Mutating a minibinder against a tRNA_anti-like protein

The target, a tRNA_anti-like sequence from an unclassified Flavihumibacter: MAIAIGAGYILYEYRKLPADLTERKADFSMSAKKLAEEFHLNEALAEQNYTGKILEVSGPVKEINSEEYLMILGDSSYPVMISCALKPGGEKLILNEGTKANVVIRGVCTGYLLDVQLNNGVIINKN

The starting binder, 69 residues long: DLEIQAKIFKPIKEFIDREMEEDIEKELKENEESGLSEEEIVIMVREEYRKKYRGVQKLYNPFRLLELQ

The site spans target strands carrying Thr110, Tyr112, Gln117 and Asn119, and loops carrying Pro79, Leu113, Leu114 and Asp115. The target also offers acidic partners in Glu43, Glu47, Glu63 and Glu68. The binder meets this surface with two helices, mostly the second. All structures and binding changes here come from a computational model, and none is measured.

Each round mutates the parent sequence, meaning the best binder so far.

1. Q: Gain, loss or no change in predicted binding from F63H with L66I? A: Essentially no change. Binder Phe63 rests against target Pro18, Asn119 and Asn120, whereas histidine meets target Tyr69. Binder Ile66 takes over the two asparagines, which may compensate. The parent sequence stays.

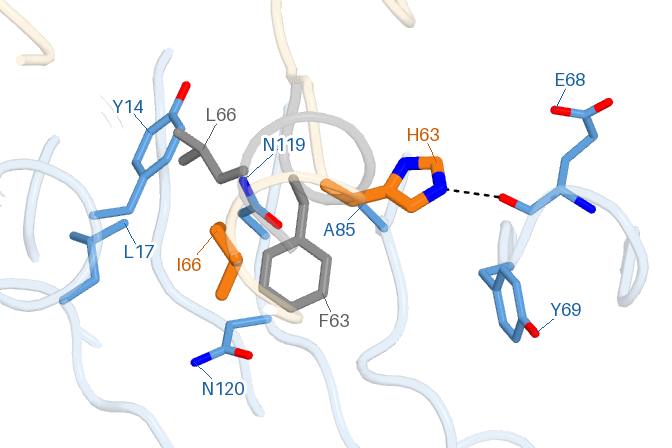
F63H and L66I, with old side chains gray, new ones orange, and target residues including Tyr69, Asn119 and Asn120 blue. The close-ups each come from a single predicted structure, whose polar contacts are dashed; the text follows the consensus of the predictions, so the two can differ.

2. Q: Does F63Y weaken or strengthen the modelled association with the target? A: It does neither. The binder shifts, and its new tyrosine lies against target Thr51. Some packing is gained elsewhere, but binder Lys13 loses its salt bridge to target Glu47. The mutation is dropped.

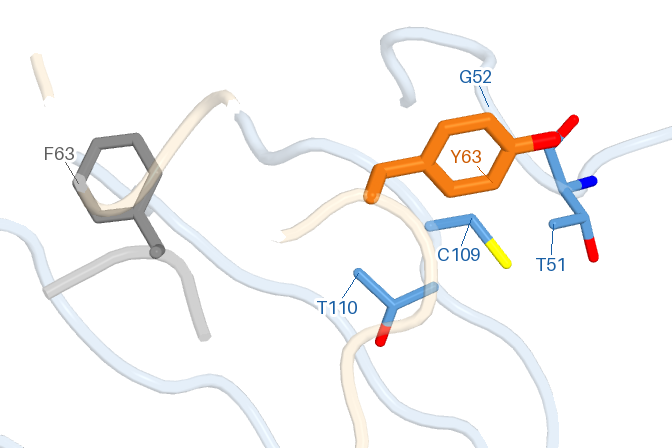
F63Y near target Thr51, Gly52 and Thr110, with the old binder laid onto the new pose.

3. Q: Is the M20Y variant predicted to be a poorer binder than the parent sequence? A: No, a better one. In the first helix, tyrosine touches target Leu114 just as methionine does. The binder resettles, however, bringing its Ile16, Arg46 and Arg54 against target Leu113, Leu114 and Leu70 respectively, while salt bridges to target Glu47 and Glu68 lapse. The gain may come from this broader covering of leucines. M20Y is carried forward.

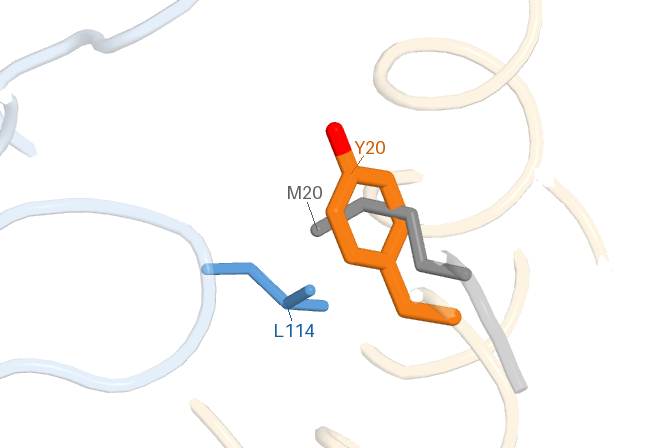
M20Y beside target Leu114.

4. Q: Is predicted binding better after R46Y, R50I and L66K, or not? A: It is far worse. In the parent sequence, binder Arg46 hydrogen-bonds to target Tyr112 and the backbone of Pro79 and Leu114, and binder Arg50 pairs with target Asp115. Binder Leu66 has no steady partner. The variant cannot be placed reliably, so the loss of the arginines' polar bonds is only a plausible cause. None of these mutations is kept.

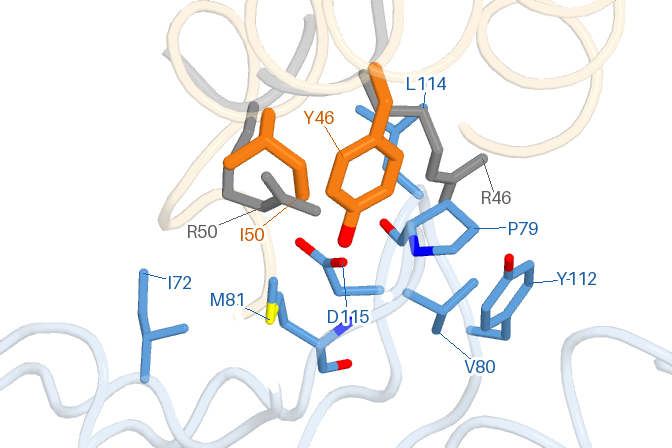
R46Y and R50I laid onto the earlier pose, near target Pro79, Tyr112, Leu114 and Asp115.

5. Q: Do I43V, Y60F and P62A strengthen or weaken the modelled complex? A: They strengthen it greatly. Binder Val43 adds target Tyr78 to the contacts isoleucine makes with Ser77 and Pro79. Binder Phe60 keeps target Gly111, Leu113 and Gln117 and gains Tyr112, while binder Ala62, like the proline, only grazes the surface. The pose shifts, and binder Asn61 gains hydrogen bonds to target Thr110 and Gln117. Removing a proline may let the second helix settle, but no mutation is tested alone. All three join the parent sequence.

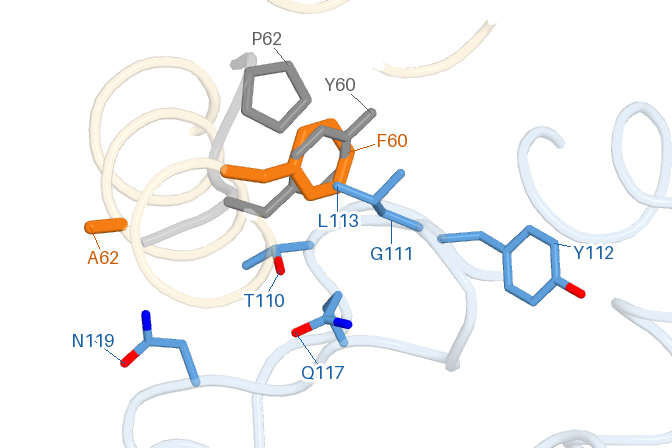
Y60F and P62A with target Thr110, Gly111, Tyr112, Leu113, Gln117 and Asn119.

6. Q: How does L65F affect the computed favourability of binding? A: It is about the same. Binder Leu65 touches target Thr110 and Asn119, and the larger ring also reaches Pro18, Val108 and Asn120. The contacts do not explain why this wider coverage brings no clear gain. The parent sequence keeps leucine.

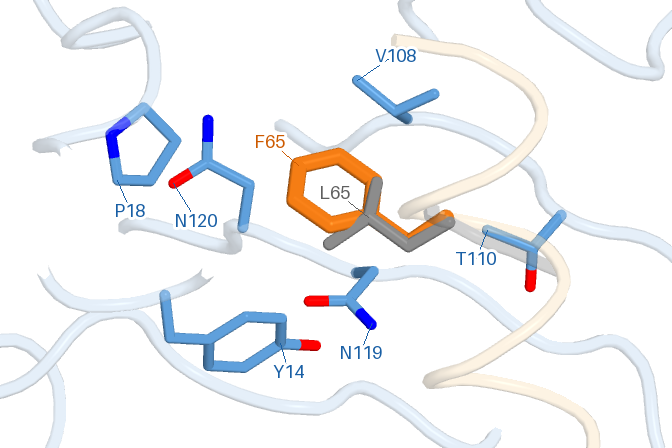
L65F among target Pro18, Val108, Thr110, Asn119 and Asn120.

7. Q: Gain, loss or no change in expected binding from K13E, N61H and R64E? A: A large loss. In the parent sequence, binder Lys13 pairs with target Glu43, so glutamate there could be repelled. Binder Asn61 hydrogen-bonds to target Thr110, Gln117, Asn119 and the Leu118 backbone, and binder Arg64 to the Thr110 backbone. With no dependable structure for the variant, the blame cannot be divided. It is discarded.

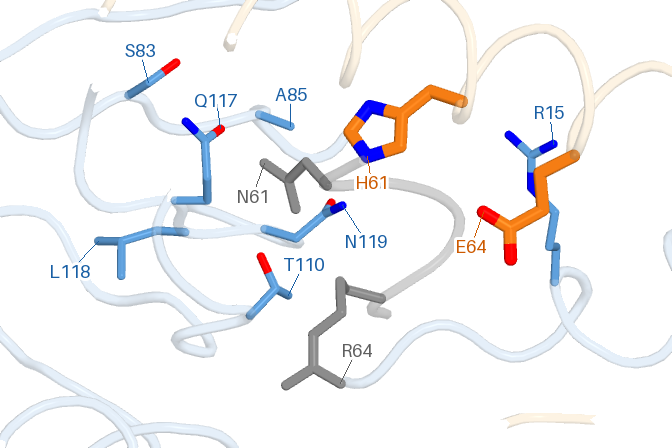
N61H and R64E laid onto the earlier pose, near target Thr110, Gln117, Leu118 and Asn119.

8. Q: Do K58I and L59A weaken or strengthen the predicted association? A: Neither. Binder Ile58 still touches target Glu68 but cannot form lysine's salt bridge, suggesting that this pair is dispensable. Binder position 59 has no lasting contact either way. The parent sequence stands.

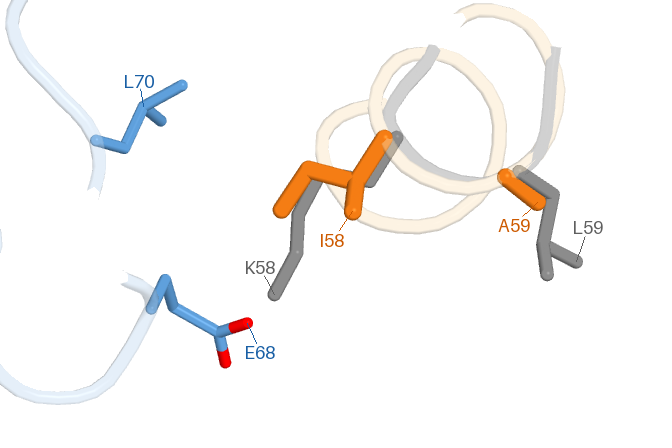
K58I and L59A near target Glu68 and Leu70.

9. Q: Is the K13Y, R46K and V56L variant modelled as a poorer binder than the parent sequence? A: Yes, much poorer. Binder Tyr13 trades the salt bridge with target Glu43 for a hydrogen bond and loses the bond to the Tyr112 backbone. Binder Lys46 bonds to the target's Pro79 backbone but gives up arginine's bonds to Tyr112 and Leu114. These losses probably outweigh binder Leu56's closer contact with target Leu113. Nothing is carried forward.

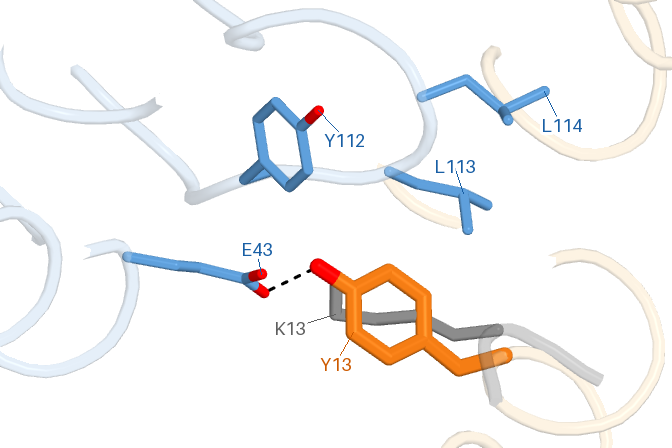
K13Y with target Glu43, Tyr112, Leu113 and Leu114.

10. Q: Is computed binding better after Y20N, L65M and L66I, or not? A: Not better, just about level. Binder Tyr20 has been off target Leu114 since round 5, which may be why it is now replaceable. Binder Met65 retains target Thr110 and Asn119 and adds Leu17 and Val108, while binder position 66 moves from target Tyr14 to Ile10 and Glu13. The parent sequence is unchanged.

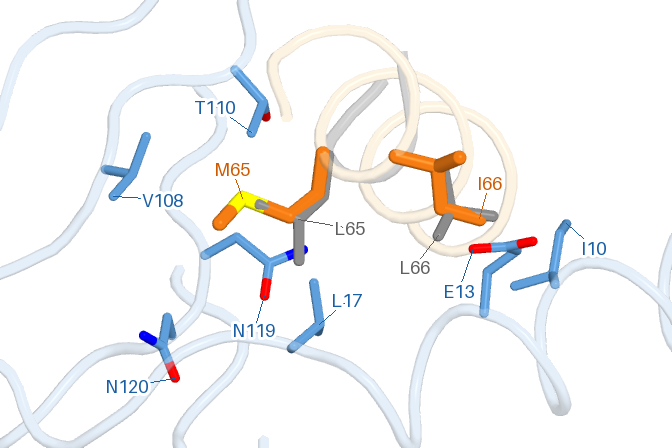
L65M and L66I near target Ile10, Glu13, Leu17, Val108, Thr110 and Asn119.

11. Q: Do Q57A and L65F strengthen or weaken the predicted complex? A: They strengthen it. Binder Phe65 covers the same patch as in round 6. Binder Ala57 only brushes the target, giving up glutamine's packing against target Leu113 and Leu114 and its hydrogen bond to Gln117. Since L65F alone is neutral, the gain appears to need Q57A, by itself or together with the ring, although the contacts do not show why. Both mutations are kept.

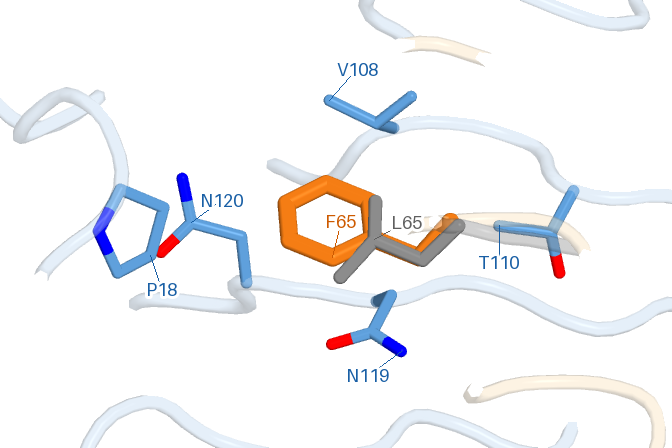
L65F against target Pro18, Val108, Thr110, Asn119 and Asn120.

12. Q: How do L2M and E39M affect the modelled favourability of binding? A: It hardly moves. Binder position 2 has no steady partner before or after. Binder Met39 reaches target Pro79, which the glutamate does not, with no evident benefit. Neither mutation is kept.

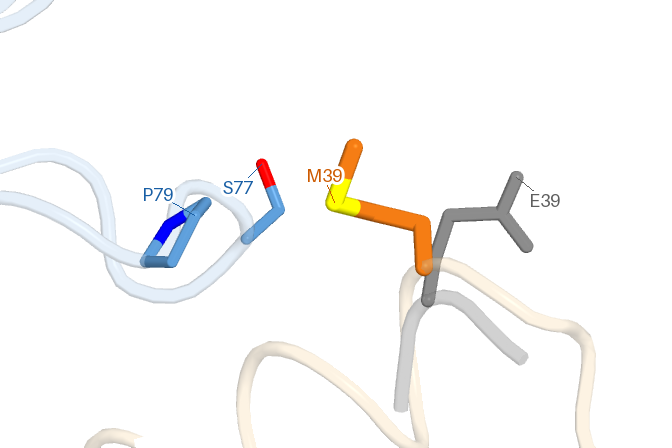
E39M near target Ser77 and Pro79.

13. Q: Gain, loss or no change in predicted binding from Q5W, N61T and F65L? A: A large loss. Binder Thr61 still bonds to target Thr110 and Asn119 but no longer to Gln117 or the Leu118 backbone, perhaps because it lacks asparagine's reach and amide group. Binder Leu65 loses target Pro18 and Asn120, and binder position 5 still makes no stable contact. The changes at 61 and 65 may both contribute. The parent sequence stays.

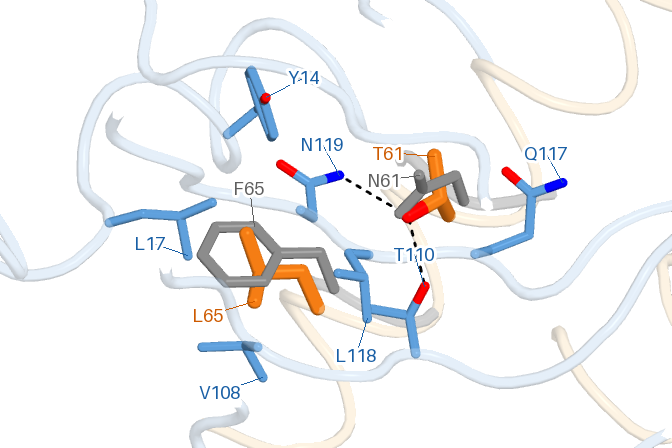
N61T and F65L with target Val108, Thr110, Gln117, Leu118 and Asn119.

14. Q: Do V42Q, R46Q and K58I weaken or strengthen the computed association? A: They do neither. Both new glutamines stay against target Pro79. Binder Gln46 loses the bond to target Tyr112, but keeps the one to the Leu114 backbone and adds one to Asp115, so hydrogen bonding may matter more than charge here. Binder Ile58 again touches target Glu68 without a salt bridge. The variant is set aside.

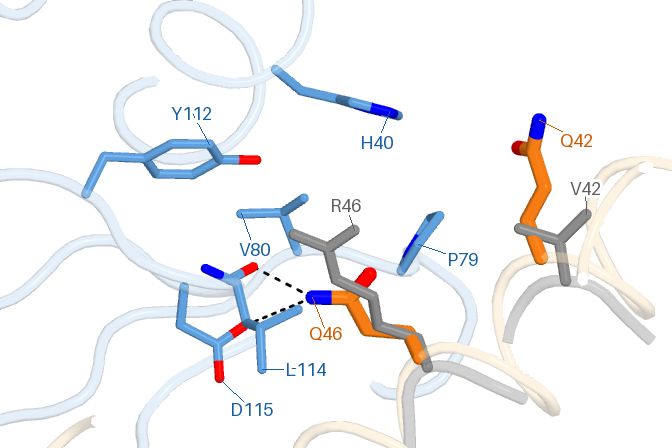
R46Q and V42Q near target Pro79, Tyr112, Leu114 and Asp115.

15. Q: Is the R54W, K58R and F65V variant expected to bind more poorly than the parent sequence? A: Yes, far more poorly. Binder Trp54 lies against target Glu68, abandoning arginine's salt bridge with Glu63. Binder Arg58 bonds to the target's Glu68 backbone instead of pairing with its charge. The small binder Val65 picks up target Leu17 but misses Pro18, Val108 and Asn120. Lost charge pairing and thinner packing could each matter. All three mutations are dropped.

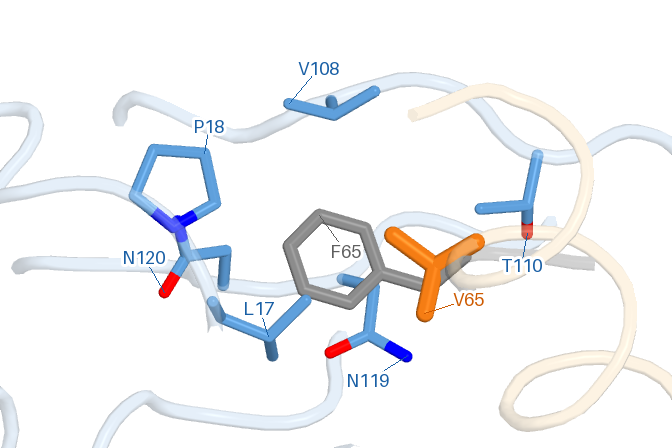
F65V with target Leu17, Pro18, Val108, Thr110, Asn119 and Asn120.

16. Q: Is modelled binding better after E21P and V42Q, or not? A: It is worse. Binder position 42 lets go of target Pro79, and neighbouring binder Val43 loses target Ser77 and Tyr78. Binder position 21 has no regular contact, but proline could distort the first helix. That is the likelier cause, though unproven, because V42Q is tolerated in round 14. The parent sequence stands.

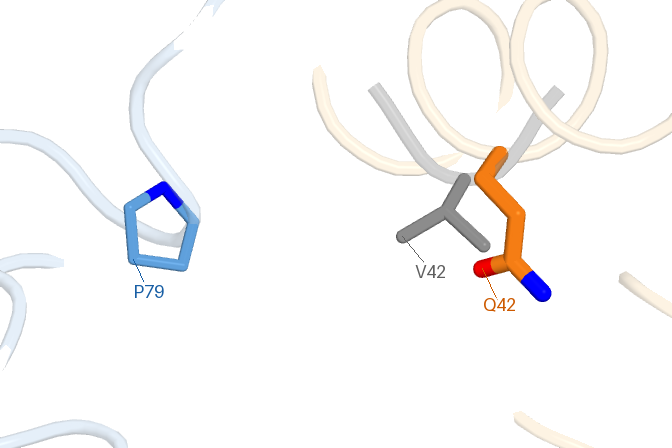
V42Q near target Pro79.

17. Q: Do D23S and R46Q strengthen or weaken the predicted complex? A: Neither. Binder position 23 has no steady partner with either side chain. Binder Gln46 again holds target Pro79 and hydrogen-bonds to Asp115 and the Leu114 backbone, apparently standing in for arginine. The mutations are not kept.

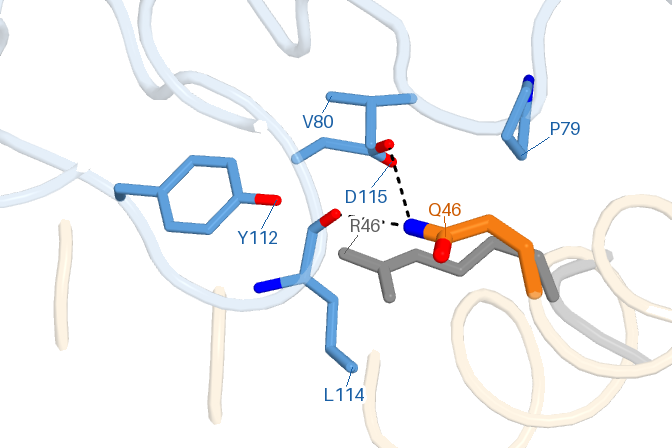
R46Q with target Pro79, Val80, Tyr112, Leu114 and Asp115.

The best design carries M20Y, I43V, Q57A, Y60F, P62A and L65F. It is predicted to bind far better than the starting binder, and its interface is modelled with confidence.

Its sequence: DLEIQAKIFKPIKEFIDREYEEDIEKELKENEESGLSEEEIVVMVREEYRKKYRGVAKLFNAFRFLELQ

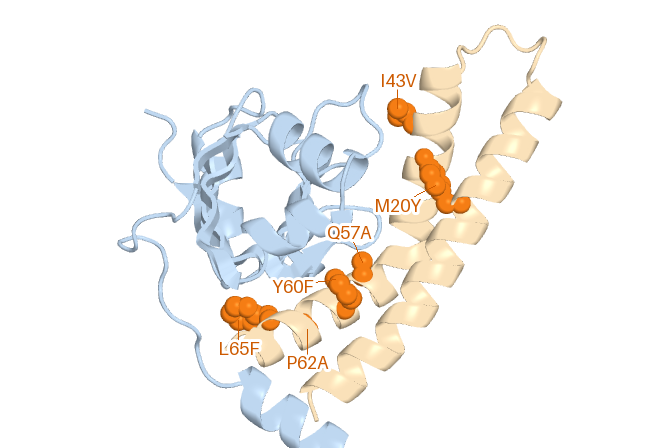
The whole final complex, with the target pale blue, the binder pale orange, and side chains that differ from the start as orange spheres.

The predictions favour a binder that combines nonpolar packing with well-placed hydrogen bonds. On the target strands, that means aromatic rings at binder positions 60 and 65, and between them Asn61, bonded to target Thr110, Gln117, Leu118 and Asn119. Alanines at binder positions 57 and 62 belong to favoured combinations. Over the loops, binder Val42 and Val43 cover target Pro79, while binder Ile16, Tyr49 and Tyr53 surround target Leu114. Binder Tyr20 helps when introduced but later appears replaceable.

Among the polar contacts, the predictions favour arginine or glutamine at binder position 46, both of which reach the target's Leu114 backbone. The best design also keeps positive side chains at binder positions 13, 50 and 54, facing target Glu43, Asp115 and Glu63, whereas the charge at binder position 58 seems optional.

The predictions argue against removing the charges at binder positions 13, 50 and 54, replacing Asn61, shrinking Phe65 to valine or putting proline at position 21, though each warning rests on mutations made in groups. They also give no clear reward for simply adding a contact, as binder Met39 does.